Variants of a minibinder against a PhoH family protein

The target is a PhoH family protein from Betaproteobacteria, possibly one domain of it: MKPTEIVLHPLDNVRLANLCGALDENIRQIETAFDVTIARRSERFTLQGASAQTHHAARALRHFYEKSDAPLSVDDIQLGLIEVVKLGRVVARRRC

The starting binder is: SIALFMEIEARKRRLRVLKAVHALMTENIRQAGGTDKERIKNRDAIKRLIEELERELAALEAQ

Predicted starting complex, target first:
């Protein structure tokens, strides 16, 4: 399987810290949910796993980065992961 | 058909994600002492979503 690489824009070290959590616990939850491995170097994330799962994990990372103006708790990540799964279905039903 | 196969596989992926999140929520409840009613309510609501998706998957696989 080929790794997926994404870069989060714009670069914002506060947002990155909020996204990851104090001990990278938020990243670990995303890894667990999608069964992928995530390596980070600054704003660059390398995701390894099944292609469909790395794509979903990448979407989740971008989604949470947009919301990381404030710290994200492990509860926020858990509920947000469910929202991301439901948004995939909701977006398909809404004609946006 | 290929379209039905892909639809089933997509639901299986979503189901795996929801189950993983349910497990994370359950562990979070346990670590917080097991008495947080709001967290338990949210976790149980996700269990119902899992059950709905399982029924949808079974219906698709029966086609």
């Amino acid at each position: 399987m080929k790794p997926t690489e994404i870069v989060l824009h714009p670069l914002d070290n506060v947002r990155l810290a909020n996204l990851c959590g104090a001990l990278d616990e938020n990243i670990r939850q995303i890894e667990t949910a999608f069964d992928v491995t995530i390596a980070r170097r600054s704003e660059r994330f390398t995701l390894q796993g099944a292609s469909a799962q790395t794509h979903h994990a990448a979407r989740a990372l971008r989604h949470f980065y947009e919301k990381s103006d404030a710290p994200l708790s492990v509860d926020d990540i858990q509920l947000g992961l469910i929202e991301v799964v439901k948004l995939g279905r909701v977006v398909a039903r809404r004609r946006c | 058909s290929i379209a039905l196969f892909m639809e089933i596989e997509a639901r299986k992926r979503r189901l795996r994600v929801l189950k993983a999140v349910h497990a994370l929520m359950t562990e979070n409840i346990r670590q917080a002492g097991g008495t947080d009613k709001e967290r338990i309510k949210n976790r149980d609501a996700i269990k119902r979503l899992i059950e709905e998706l399982e029924r949808e998957l079974a219906a698709l696989e029966a086609q």

All structures and outcomes here are computed predictions, and none has been tested by experiment.

Is predicted binding lower or higher after Leu24Thr and Ile46Phe, given that the binder's Leu24 lies against target Gln29, Thr32 and Gln78, and its Ile46 against target Ile82? Lower, so the starting binder remains the parent sequence, the one on which changes are made. The variant cannot be placed reliably on the target, and either change could be responsible.

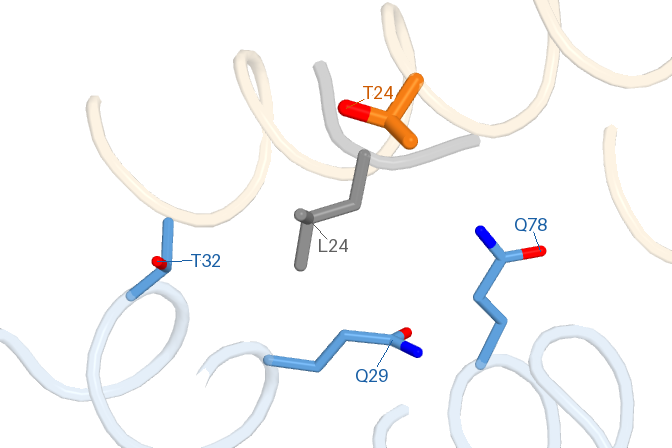
Leu24Thr near target Gln29, Thr32 and Gln78, with the old side chain gray, the new one orange and target residues blue. Throughout, dashed lines are the polar contacts of just the one model drawn; the discussion ignores those that don't recur across predictions.

On the binder's first helix, Leu24 hydrogen-bonds through its backbone to target Gln78, and Asn28 hydrogen-bonds to target Asp75. In which direction do Leu24Ala and Asn28Tyr push predicted binding? Downward. No dependable bound arrangement emerges. Shortening the leucine and replacing a hydrogen-bond partner could each contribute.

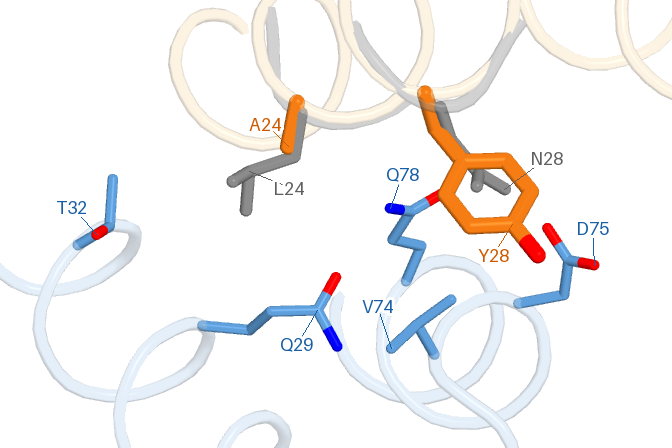
Leu24Ala and Asn28Tyr, overlaid on the parent's pose, with target Gln29, Thr32, Asp75 and Gln78.

Does Ile46Asn, which replaces the second-helix side chain resting on target Ile82, reduce the binder's affinity? Yes, predicted affinity seems to decrease. The variant's position is uncertain, but this parent sequence may have too little support elsewhere to spare a hydrophobic contact.

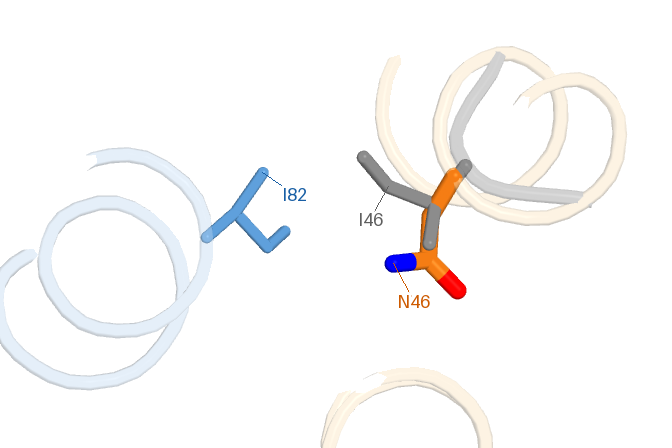
Ile46Asn, overlaid on the parent's pose, with target Ile82.

What's the binding verdict on Arg11Glu, at a first-helix position with no consistent target contact? Very favorable: much stronger predicted binding. Glu11 forms a salt bridge with target Arg89, and binder Met25, Asn42 and Leu49 gain contacts with target Ile82, Leu79 and Lys86, respectively. Swapping a positive charge for a negative one beside an arginine probably helps both helices settle. Arg11Glu joins the parent sequence.

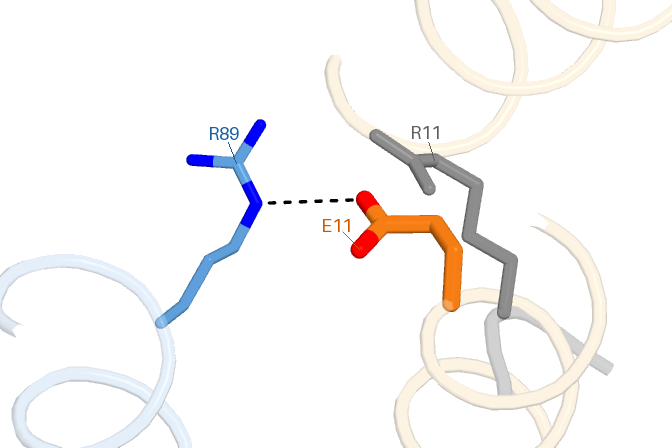
Arg11Glu with target Arg89.

Binder Val21 nestles among target Gln78, Leu81 and Ile82. If Val21Leu is introduced, what happens to binding? It is predicted to decrease. Leucine keeps target Leu81 and Ile82 but trades Gln78 for Ala33, suggesting that the longer side chain fits this space less well.

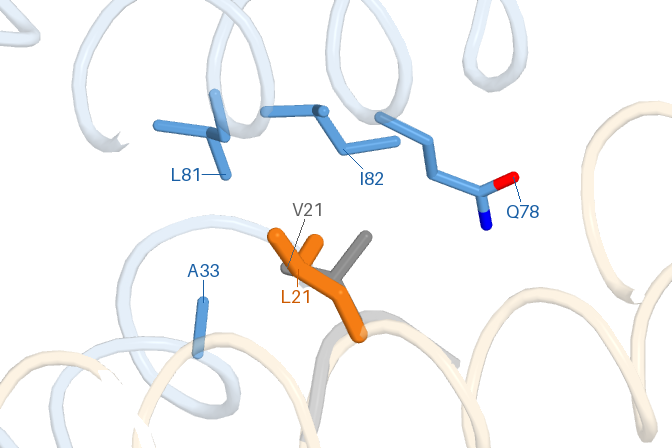
Val21Leu with target Ala33, Gln78, Leu81 and Ile82.

Leu49, on the binder's second helix, leans on target Lys86. Is modelled binding lower or higher after Leu49Tyr? Higher. Tyrosine keeps that contact, and binder Glu11 now lies against target Arg89 as well as pairing with its charge. The aromatic ring may offer a broader surface for the lysine's hydrocarbon stem. The parent sequence now carries Arg11Glu and Leu49Tyr.

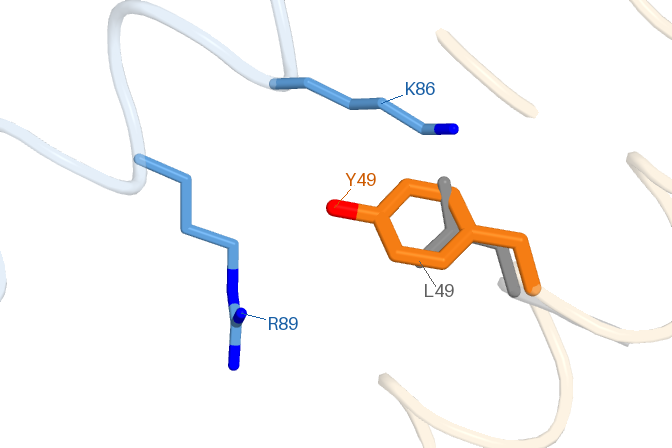
Leu49Tyr with target Lys86 and Arg89.

In which direction does Glu11Leu, which replaces the binder's salt bridge from this position to target Arg89, push computed binding? Downward. Leucine only grazes Arg89, and binder Leu53 loses its contact with the same arginine. A hydrophobic side chain apparently cannot stand in for the negative charge.

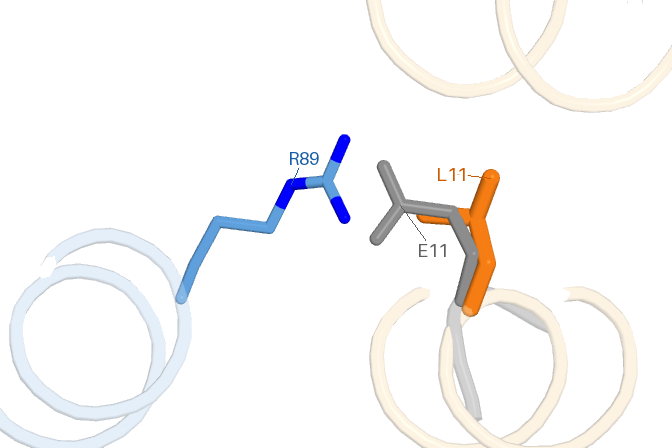
Glu11Leu with target Arg89.

Binder Arg13 touches target Ala52, and binder Leu53 touches target Arg89. Do Arg13Met and Leu53Tyr reduce affinity? Yes, predicted affinity falls sharply. Met13 shifts to target Phe34, Gln53 and His56, while Tyr53 covers target Val85 and Arg89. Other contacts appear too, including a salt bridge from binder Glu52 to target Arg89. These gains do not explain the loss, and neither change can be singled out.

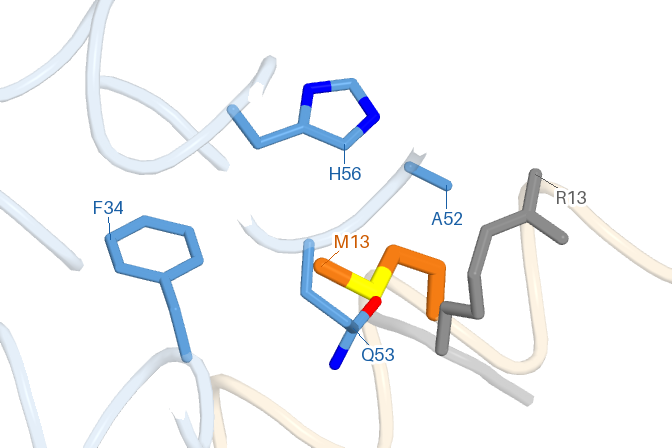
Arg13Met with target Phe34, Ala52, Gln53 and His56.

In the current parent sequence, Leu24 sits against target Gln29 and Thr32, with its backbone hydrogen-bonded to target Gln78. What's the verdict on Leu24Gln? Unfavorable: weaker predicted binding. Glutamine touches Gln29 and hydrogen-bonds to its backbone, but the Thr32 and Gln78 contacts disappear, as does the bond from binder Asn28 to target Asp75. The new polar link seems poor compensation for leucine's fit.

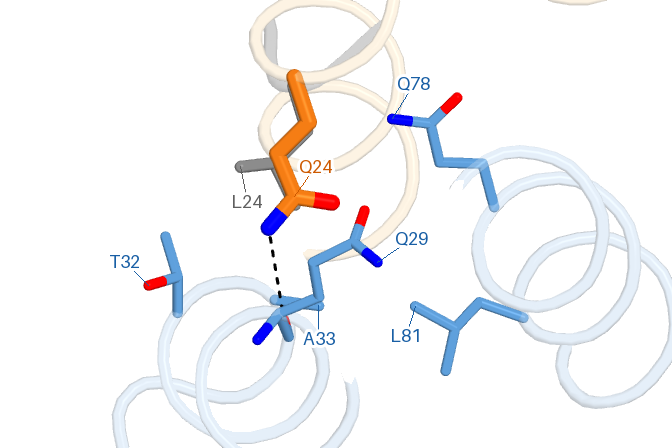
Leu24Gln with target Gln29, Thr32, Ala33, Gln78 and Leu81.

Suppose Leu24Phe and Met25Val are introduced together, replacing that same leucine and a neighbor that rests on target Gln78. What happens to binding? It is predicted to decrease greatly. Phe24 meets target Gln29, Thr32 and Gln78, and Val25 still reaches Gln78. However, target Asp75 loses its hydrogen bond with binder Asn28 and its packing with binder Arg39, and binder Glu11 sits less closely against target Arg89. The bulky ring may displace the helix, though valine, a poorer helix former, could share the blame.

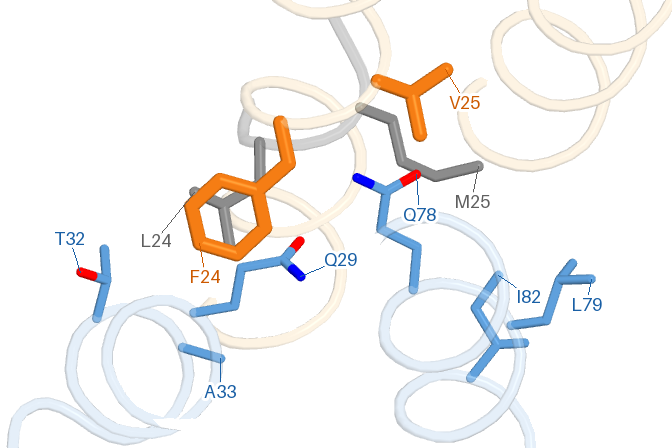
Leu24Phe and Met25Val with target Gln29, Thr32, Gln78 and Ile82.

Binder Val17 occupies a hydrophobic patch formed by target Ala33, Phe34 and Val85. Is predicted binding lower or higher after Val17Phe? Lower. The ring keeps those partners and adds target Leu81, but binder Arg13 leaves target Ala52 and binder Leu18 leaves target Ile82. The extra bulk probably props the first helix away from the surface.

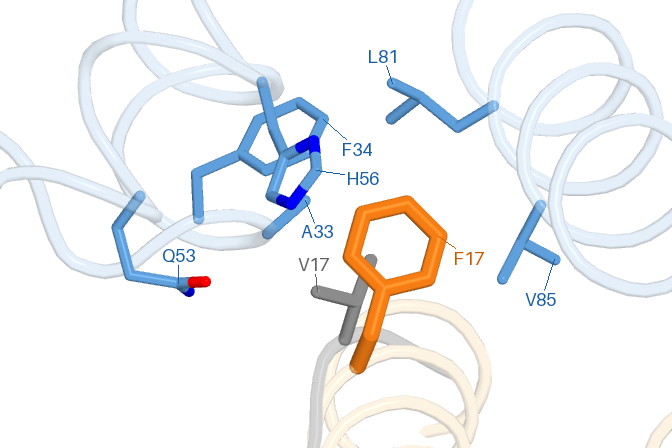
Val17Phe with target Ala33, Phe34, Leu81 and Val85.

In which direction does Leu53Pro push computed binding, given that this binder leucine lies along target Arg89? Downward. Proline makes no lasting target contact, and binder Glu11 loses its packing against Arg89, although binder Tyr49 gains target Ile82. Proline lacks a backbone amide hydrogen, so it may also distort the second helix.

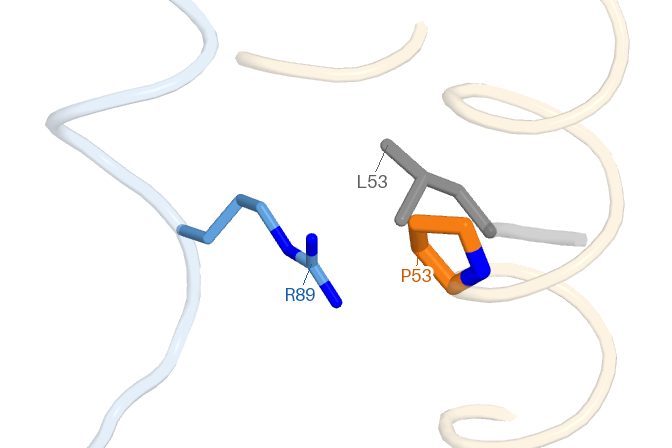
Leu53Pro with target Arg89.

Does Leu24His, at the binder position facing target Gln29 and Thr32, reduce affinity? Yes, predicted affinity drops steeply. Histidine touches both residues, but the backbone hydrogen bond to target Gln78 is gone. Binder Asn28 and Arg39 lose contacts with target Asp75, and binder Asn42 parts from target Leu79. A rigid, polar ring seems to unsettle this whole end of the interface.

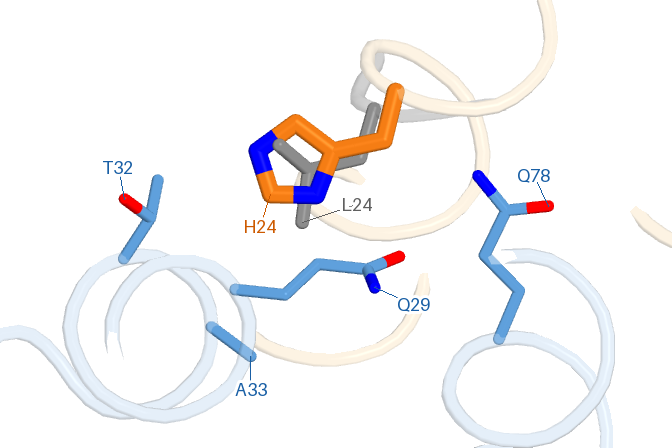
Leu24His with target Gln29, Thr32, Ala33 and Gln78.

What's the binding verdict on Tyr49Arg, which replaces the binder's ring against target Lys86? Very unfavorable: much weaker predicted binding. There is no trustworthy bound structure from which to read contacts, but a positive charge near target Lys86 and Arg89 would plausibly be repelled.

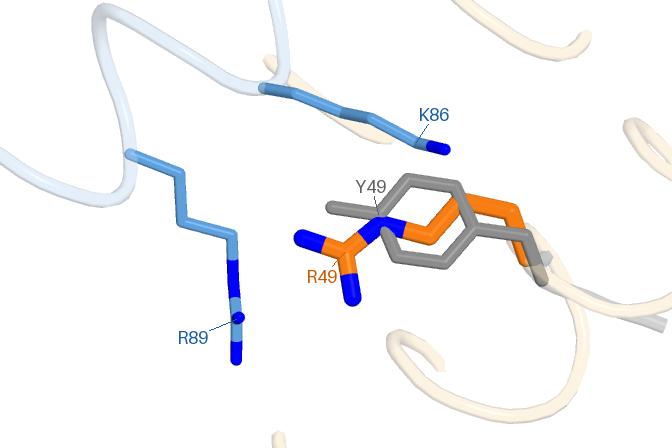
Tyr49Arg, overlaid on the parent's pose, with target Lys86 and Arg89.

Binder Glu7 just brushes target Arg93, while binder Glu11 pairs with target Arg89. If Glu7Met and Glu11Leu are introduced, what happens to binding? It is expected to decrease greatly. Neither new side chain holds a target contact, binder Leu53 leaves Arg89, and binder Glu56 loses its salt bridges to both arginines. The drop is larger than with Glu11Leu alone, suggesting that Glu7's charge helps, at least when Glu11 is absent.

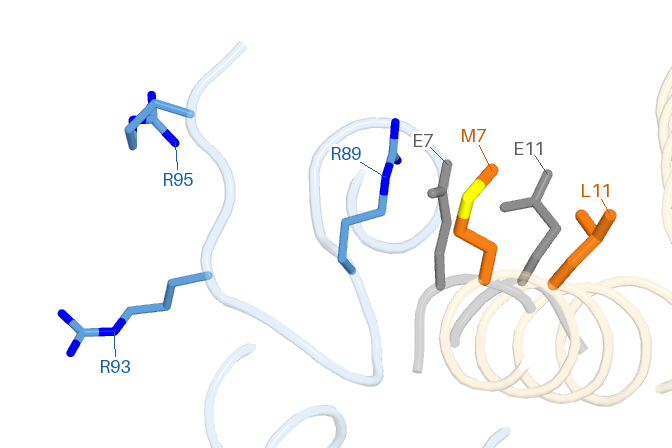
Glu7Met and Glu11Leu with target Arg89, Arg93 and Arg95.

Is modelled binding lower or higher after Leu24Arg, where the binder's leucine contacts target Gln29, Thr32 and, through its backbone, Gln78? Much lower. Arginine retains only Gln29. Binder Asn28 loses its bond to target Asp75, and binder Glu11 its packing against target Arg89. A long, charged side chain probably cannot seat itself as the compact, nonpolar leucine does.

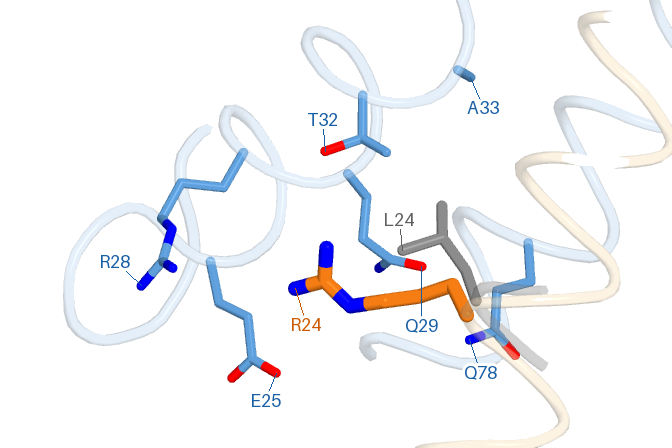
Leu24Arg with target Glu25, Arg28, Gln29, Thr32 and Gln78.

Binder Arg14 lies against target Val85 and Arg89, bringing like charges together, and binder Ile46 rests on target Ile82. In which direction do Arg14Asn and Ile46Asn push predicted binding? Upward. Both asparagines keep their predecessors' partners, and binder Tyr49 gains a hydrogen bond to Arg89, though binder Glu11 packs less closely there. Relief of repulsion at position 14 is a plausible reason, since Ile46Asn alone hurt the starting binder. That was a different parent sequence, however, so the credit cannot be firmly assigned. Both changes are kept.

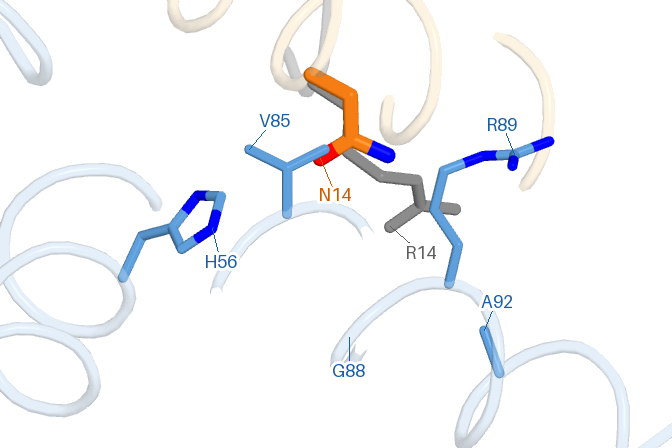
Arg14Asn with target His56, Val85 and Arg89.

The best variant overall carries Arg11Glu, Arg14Asn, Ile46Asn and Leu49Tyr, and is predicted to bind far better than the starting binder: SIALFMEIEAEKRNLRVLKAVHALMTENIRQAGGTDKERIKNRDANKRYIEELERELAALEAQ

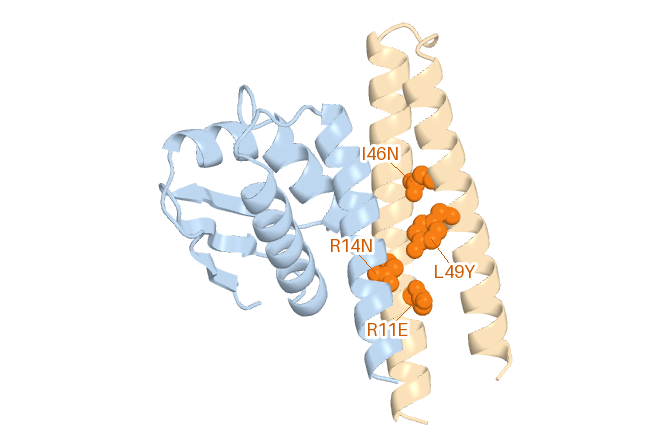
The whole final complex, with the target pale blue, the binder pale orange and the side chains that differ from the start as orange spheres.

The predictions favor a binder that answers the target's positive patch with negative charge. Binder Glu11 and Glu56 form salt bridges with target Arg89 and Arg93, binder Tyr49 lies on target Lys86 and hydrogen-bonds to Arg89, and binder Leu53 packs alongside that arginine. Arginine is disfavored at binder positions 11 and 49, and probably at 14, where neutral asparagine serves.

In the middle of the interface, the predictions favor small hydrophobic side chains. Valines at binder positions 17 and 21 cover target Phe34, Leu81, Ile82 and Val85, and the larger replacement tried at each fares worse. Binder position 46 also touches Ile82, but whether it tolerates asparagine appears to depend on the rest of the sequence.

At the other end, they favor leucine at binder position 24, against target Gln29 and Thr32, with binder Asn28 and Arg39 holding target Asp75. Every variant that replaces this leucine fares worse, whether the replacement is small, polar, aromatic or charged. The predictions also argue against proline in the second helix at position 53, and against side chains that gain a local contact while costing their neighbors theirs.